The target is a bacterial pseudouridine 5-phosphate glycosidase.

Target sequence: MNFSQEVTTAKQQGKPIVALESTIISHGMPYPQNVKMAKTVEDIIRKEGAIPATIAIIDGKIKIGLEEDELELLASSSEVIKVSRRDLAETIATNRIGANHCSFNNDFVLN

Starting nanobody, numbered sequentially along the chain: DVQLQASGGGSVQAGGSLRLSCVASQNLSDLNGIGWYRQVPGSQRERVALIIKDHIKYAGSVEGRFTISRDNAKNSIYLQMNNLKPEDSAVYYCRALYRSFYWGQGTQVTVSS

Structure prediction before any mutation:
């Protein structure tokens, strides 16, 4: 697993972290509206005193919180697949970009 | 894999111009994005200009002075850098966004007062 700088800092400081699904970004909205929506959601979470952590599979790794370029890659790619737990190993092994459904977000963030 | 070859760096006086080039190993239309980053020693790499699909993004510090363009026939992107300032001195890297992130070799730009 790979944590963004913001999430890493939040874990060190004991701040609450909110896991976010990524399928709405990759499959729910066109670029660049999806990036604008994602940033707006992140800002709302920060105003509430928590740290947002959007989850995706990029570079054969589970990313917990996305850096800006990772968000841009996820948002602009036409090859993002929707992943469940059963698809996770295949997505990593094939170096595909994966967007996760919220059903397993908490398993990644709490560790 | 995407391979990237950057060139065109050099030394120039403040107010001058340079044009960087980057050649990609595959068709530019197949990439999600491609662009330029720079790094000053002791700092993190910063995004300078990026083409993503139909959209171009510039760093605020270079907007109006730098222009990114592409030539699909040559699988190349360019960075036209005008009105250069000493703070533009850095190693410039070409970067592609595809299924992953790919970096080219750096090319040094040095702007003297």
């Amino acid at each position: 697993m790979n944590f963004s700088q913001e999430v890493t800092t939040a874990k060190q400081q004991g701040k609450p972290i909110v896991a976010l699904e990524s399928t709405i970004i990759s499959h729910g909205m066109p670029y660049p509206q999806n990036v604008k929506m994602a940033k707006t959601v992140e800002d709302i979470i920060r105003k509430e005193g928590a740290i947002p952590a959007t989850i995706a599979i990029i570079d054969g790794k589970i990313k917990i919180g996305l850096e800006e370029d990772e968000l841009e890659l996820l948002a602009s790619s036409s090859e993002v697949i929707k992943v469940s737990r059963r698809d996770l190993a295949e997505t990593i092994a094939t170096n595909r970009i994966g967007a996760n459904h919220c059903s397993f977000n908490n398993d990644f963030v709490l560790n | 894999d995407v391979q990237l070859q950057a060139s065109g760096g050099g030394s120039v006086q403040a107010g001058g111009s340079l044009r960087l080039s980057c050649v990609a190993s595959q068709n530019l239309s197949d990439l999600n994005g491609i662009g330029w980053y720079r790094q000053v020693p002791g700092s993190q790499r910063e995004r300078v200009a990026l083409i993503i699909k139909d959209h171009i993004k510039y760093a605020g510090s270079v907007e109006g002075r730098f222009t990114i363009s592409r030539d699909n026939a040559k699988n190349s992107i360019y960075l036209q850098m005008n009105n250069l300032k000493p703070e533009d001195s850095a190693v410039y890297y070409c970067r592609a966004l595809y299924r992953s992130f790919y970096w080219g070799q750096g090319t040094q730009v040095t702007v003297s007062s």

All structures and binding outcomes here are computational predictions, and none has been measured.

The first variant carries F101L in the binder's CDR3, and predicted binding is stronger. Leucine rests against the same target residues as phenylalanine did, D69, E70 and L73, so the aromatic ring appears dispensable. Nearby, the binder's R95 gains a salt bridge to the target's E67, while its S100 loses a hydrogen bond to D59. The smaller side chain may let the loop settle differently. This becomes the best design so far.

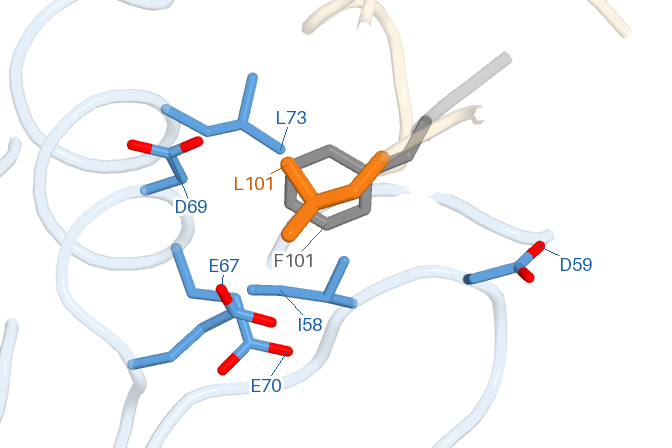
F101L near target residues D69, E70 and L73, with the old side chain in gray, the new one in orange and the target's residues in blue. These views use one predicted model apiece and draw its polar contacts as dashes; the discussion ignores those that don't recur across predictions.

Adding G33A in CDR1 is computed to be favorable. Glycine made no steady contact, whereas alanine's methyl group meets the target's D69. The pose also shifts: the binder's framework residue Q44 reaches the target's N2 and F3, and its N32 leaves L73, S76 and S77. The benefit could come from the methyl group or the new placement, and A33 is kept.

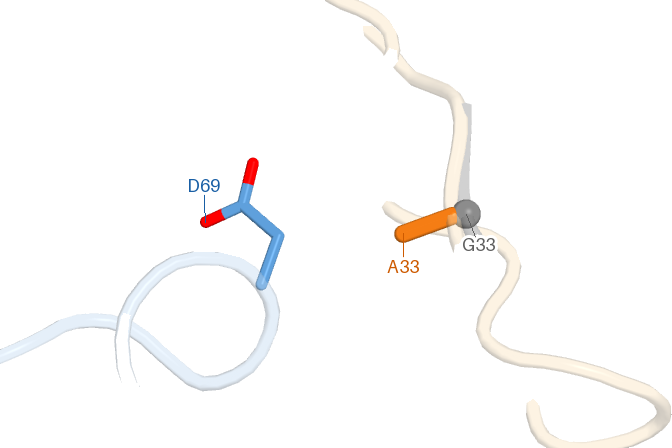
G33A beside the target's D69, with the old binder laid onto the new pose.

With R99N in CDR3, predicted binding is far weaker. The arginine's backbone formed a hydrogen bond to the target's S77, but the variant cannot be placed reliably on the target. Losing a positive charge near an acidic surface may contribute, though there are no new contacts to check this against. R99 stays.

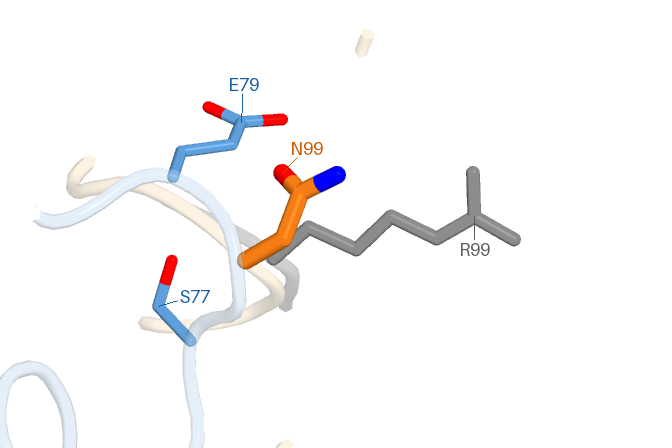
R99N near the target's S77 and E79, with the variant laid onto the earlier design's pose.

L97Y, also in CDR3, is predicted to be very harmful. Leucine lay against the target's E72 and L73, and with tyrosine no dependable binding arrangement emerges. A large ring with a polar tip may fit poorly against this helix, so the substitution is dropped.

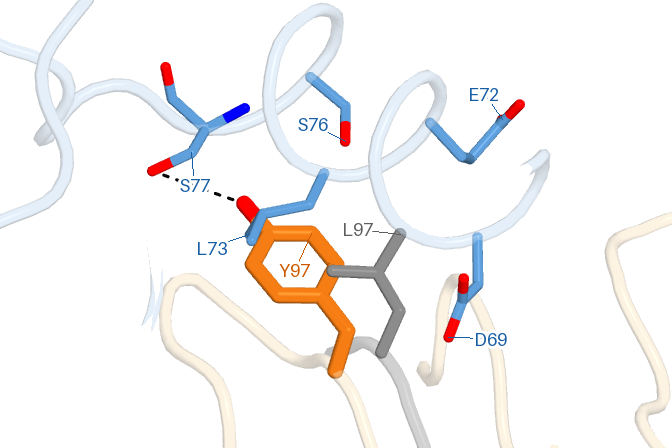
L97Y among target residues D69, E72, L73, S76 and S77.

The next variant combines L50F and K57R in CDR2 with S100I in CDR3, and it ranks far lower. Before the changes, L50 touched the target's D69, K57 formed a salt bridge with E68, and S100 only grazed the target's L73, E79 and I97. Afterward, the binder's placement is uncertain. Each substitution adds bulk, but none can be singled out, and all are set aside.

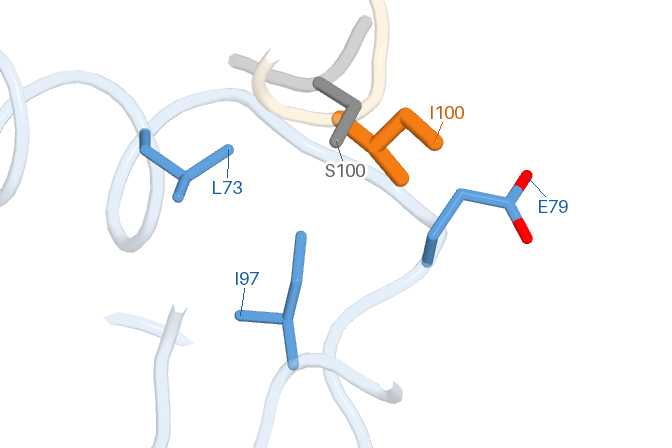
S100I near the target's L73, E79 and I97.

Predicted binding is much weaker with R95Y in CDR3. Arginine formed salt bridges with the target's D59, D69 and E70, despite the like-charged K63 nearby. Tyrosine offers only a hydrogen bond to D69, and the binder's A33 loses contact with that residue. A neutral ring seems a poor replacement for a positive charge among these carboxylates, and R95 is retained.

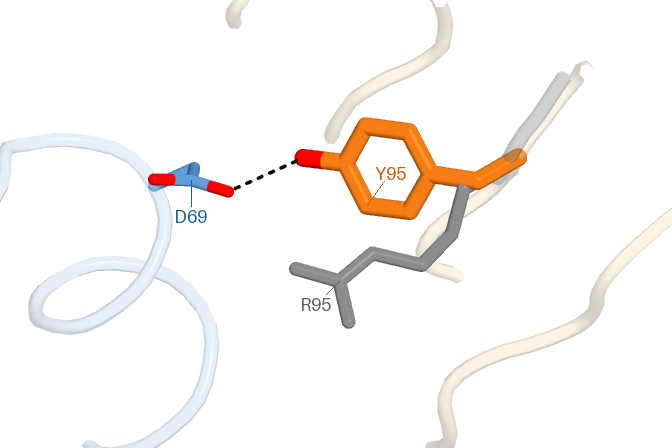
R95Y beside the target's D69, with the old binder laid onto the new pose.

The CDR3 substitution L97I is predicted to be helpful. Leucine touched the target's E72 and L73, while isoleucine sits against D69 and L73. It is just as large and hydrophobic but branches closer to the backbone, which may suit the helix surface better. Although the binder's R95 loses its salt bridge to D59, this is the new best design so far.

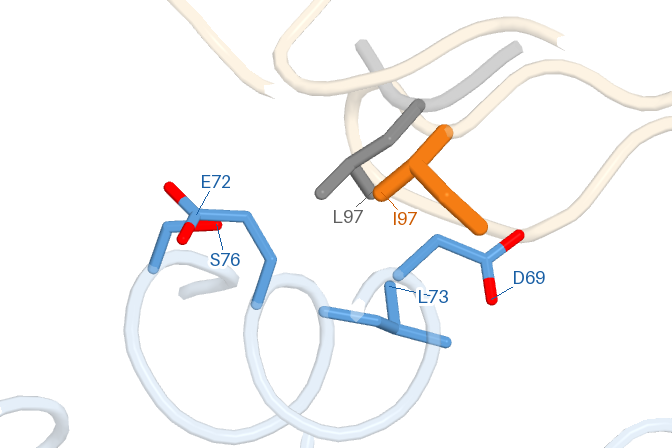
L97I among target residues D69, E72, L73 and S76.

On this updated background, R99N is computed to be strongly unfavorable. Arginine again had a backbone hydrogen bond to the target's S77, and the asparagine variant again finds no trustworthy placement. Isoleucine at binder position 97 does not make the swap tolerable, and it is not adopted.

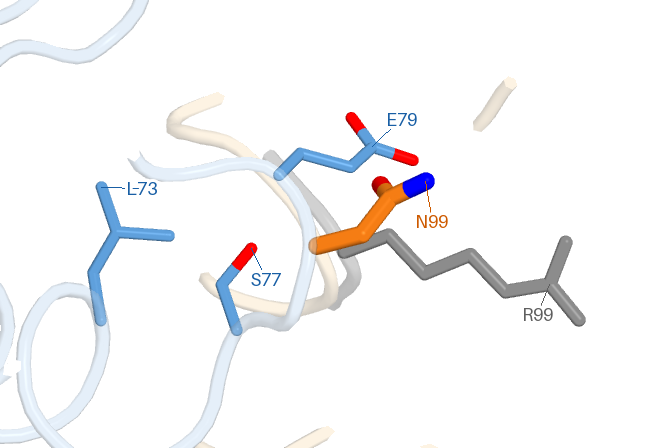
R99N near the target's L73, S77 and E79, with the variant laid onto the earlier design's pose.

When N32K in CDR1 is combined with Y98R and R99N in CDR3, predicted binding is stronger. Position 32 moves from the target's E72 to S76, and R98 brushes L73 and S76, where tyrosine had no steady contact. N99 keeps the backbone hydrogen bond to S77 and adds hydrogen bonds to S77, S78 and E79, a good use of an amide that can both donate and accept them. The binder's K53 also gains a hydrogen bond to the target's Y31.

Since R99N alone was predicted to be harmful, its effect depends on its companions. K32 and R98 may make up for the lost positive charge, but their roles cannot be separated. All three are carried forward.

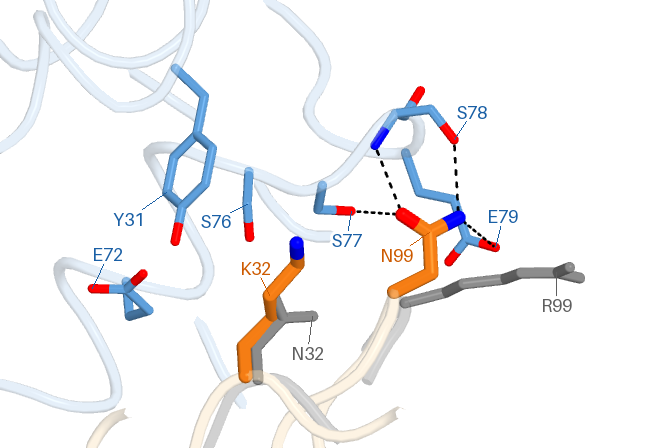
R99N and N32K with target residues Y31, E72, S76, S77, S78 and E79.

I52Q in CDR2 ranks far lower. Glutamine keeps isoleucine's contacts with the target's E68 and E72 and even adds a hydrogen bond to E72. Elsewhere, the binder's L101 loses touch with L73 and its N99 sits less closely against S77. This site may prefer a nonpolar side chain against the carbon stems of the glutamates, and I52 stays.

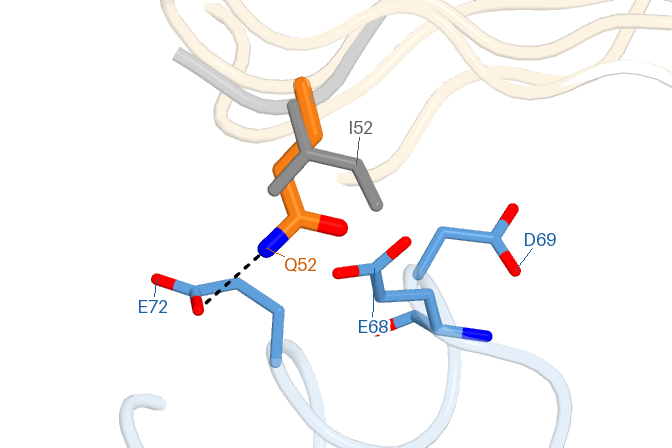
I52Q beside the target's E68, D69 and E72.

I52L is predicted to be harmless, leaving the ranking about the same. Leucine keeps the contact with the target's E68 but not E72, and the binder's hydrogen bonds from Q44 to N2 and from K53 to Y31 disappear. Similar size and hydrophobicity seem to be enough here. With no gain, the best design so far keeps isoleucine.

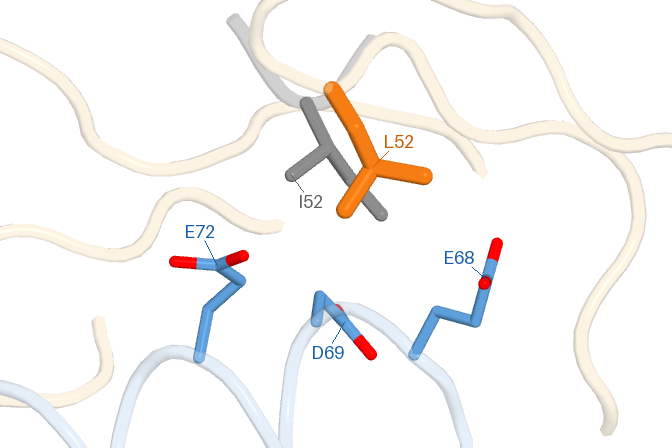
I52L beside the target's E68, D69 and E72.

Tryptophan at the same position, I52W, makes predicted binding far weaker. The ring touches the target's E68 and D69 instead of E68 and E72. The binder's K53 gains a salt bridge to E72, but its Y37 loses a hydrogen bond to D69 and its K32 leaves S76. The extra bulk probably disturbs neighboring contacts, and the variant is discarded.

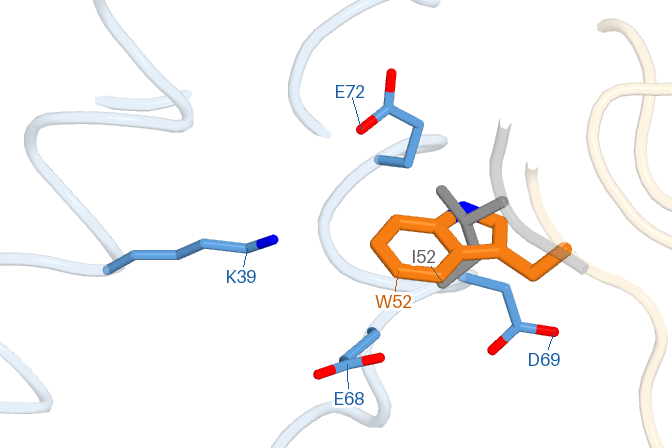
I52W among target residues K39, E68, D69 and E72.

I97F in the binder's CDR3 is computed to be very unfavorable. Phenylalanine touches the target's E72 and L73, giving up isoleucine's contact with D69. The binder's A33 also leaves D69, and N99 loses its backbone hydrogen bond to S77. Together with the tyrosine result, this suggests that an aromatic ring is too bulky here, with or without a hydroxyl. Isoleucine remains.

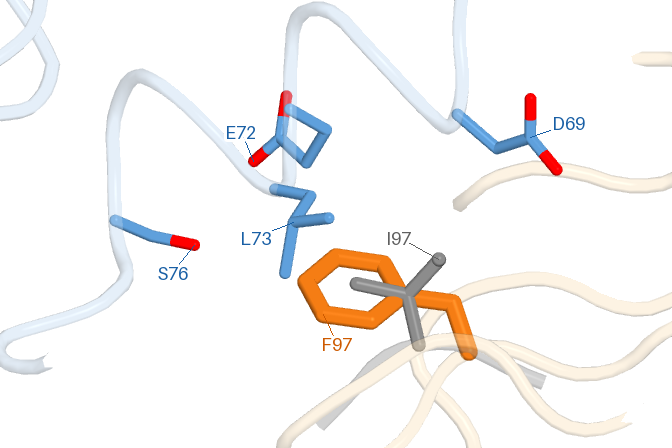
I97F among target residues D69, E72, L73 and S76.

Combining K32R in CDR1, L50I in CDR2 and R98N in CDR3 leaves predicted binding essentially unchanged. Where lysine simply touched the target's S76, arginine adds a hydrogen bond to it and a salt bridge to E72. I50 meets D69 as leucine did, and N98 only skims L73, no longer reaching S76. Gains and losses may cancel, or each change may matter little. The best design so far stands.

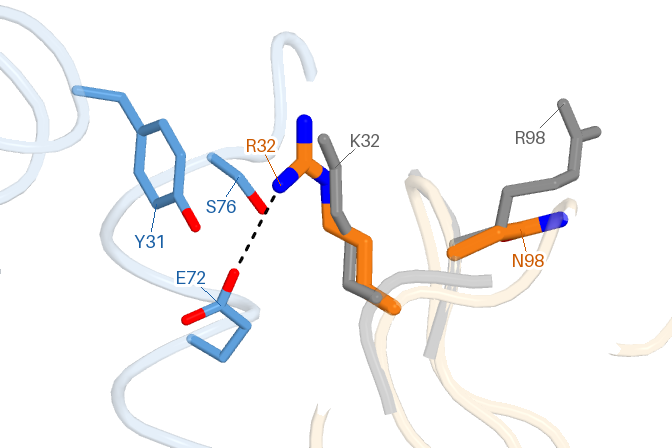
K32R and R98N with the target's Y31, E72 and S76.

A variant with I52A in CDR2 plus R95K and I97L in CDR3 ranks much lower. Alanine touches the target's E68 but no longer E72. Lysine preserves the salt bridges to D69 and E70 without arginine's close fit against E70, and leucine adds E72 to the contacts with D69 and L73. The binder's K57 also loses its salt bridge to E68. I97L undoes an earlier predicted gain, but the blame cannot be divided, and none of the three is kept.

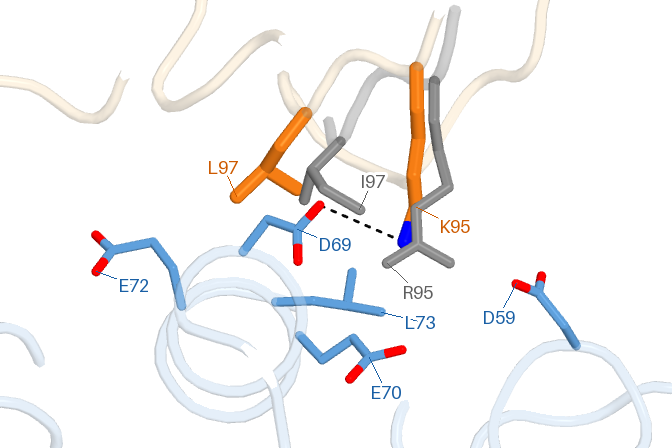
R95K and I97L with target residues D59, D69, E70, E72 and L73.

Changing CDR3 with I97G, R98F and N99R together is predicted to be very harmful, and the variant has no reliable position on the target. Glycine removes the side chain that met the target's D69 and L73, phenylalanine replaces a lightly engaged positive charge, and arginine replaces the amide in the hydrogen-bond network with S77, S78 and E79. Any of these could contribute, and none is adopted.

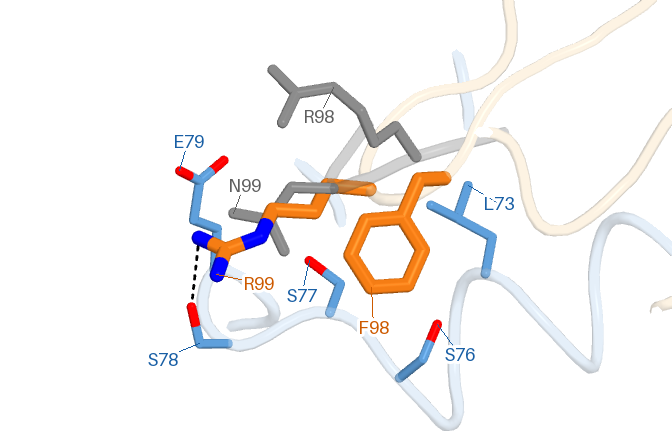
N99R and R98F near target residues L73, S76, S77, S78 and E79.

The best design overall carries N32K, G33A, L97I, Y98R, R99N and F101L. It ranks far higher than the starting nanobody, and its interface is predicted with confidence.

Final sequence: DVQLQASGGGSVQAGGSLRLSCVASQNLSDLKAIGWYRQVPGSQRERVALIIKDHIKYAGSVEGRFTISRDNAKNSIYLQMNNLKPEDSAVYYCRAIRNSLYWGQGTQVTVSS

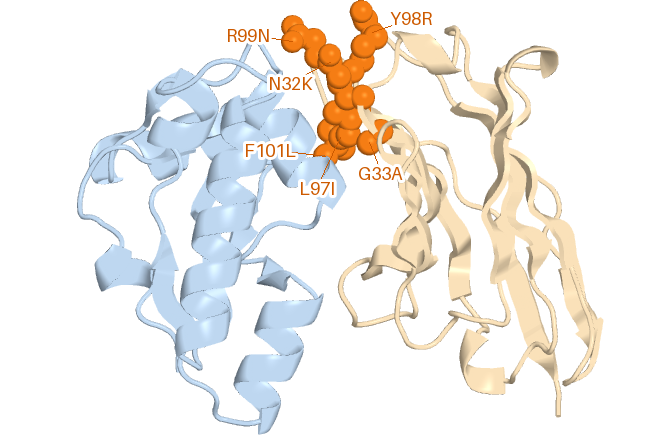
The whole final complex, with the target in pale blue, the binder in pale orange and side chains that differ from the start as orange spheres.

The predictions favor a binder that meets the target's acidic stretch from E67 to E72 with positive charges and compact nonpolar side chains. Binder R95 pairs with the target's D69 and E70 and has the most direct support among the charges. R47 and K57 pair with E67 and E68, though neither was tested alone. Framework residues Y37, W103 and Q44 add modelled hydrogen bonds to the target's D69, D59 and N2/F3, respectively.

For nonpolar contacts, the favored binder residues are alanine at 33 against D69, isoleucine or leucine at 52 against E68, isoleucine at 97 against D69 and L73, and leucine at 101 against L73. At the target's S77 to E79 loop, asparagine at binder position 99 supplies hydrogen bonds, but it was favored only alongside other changes that put positive charge at 32 or 98.

The predictions argue against aromatic rings at binder positions 52, 95 and 97, glutamine at 52, and R99N on its own. An added hydrogen bond or salt bridge is not enough to improve predicted binding, so each substitution is best judged by what happens across the whole interface.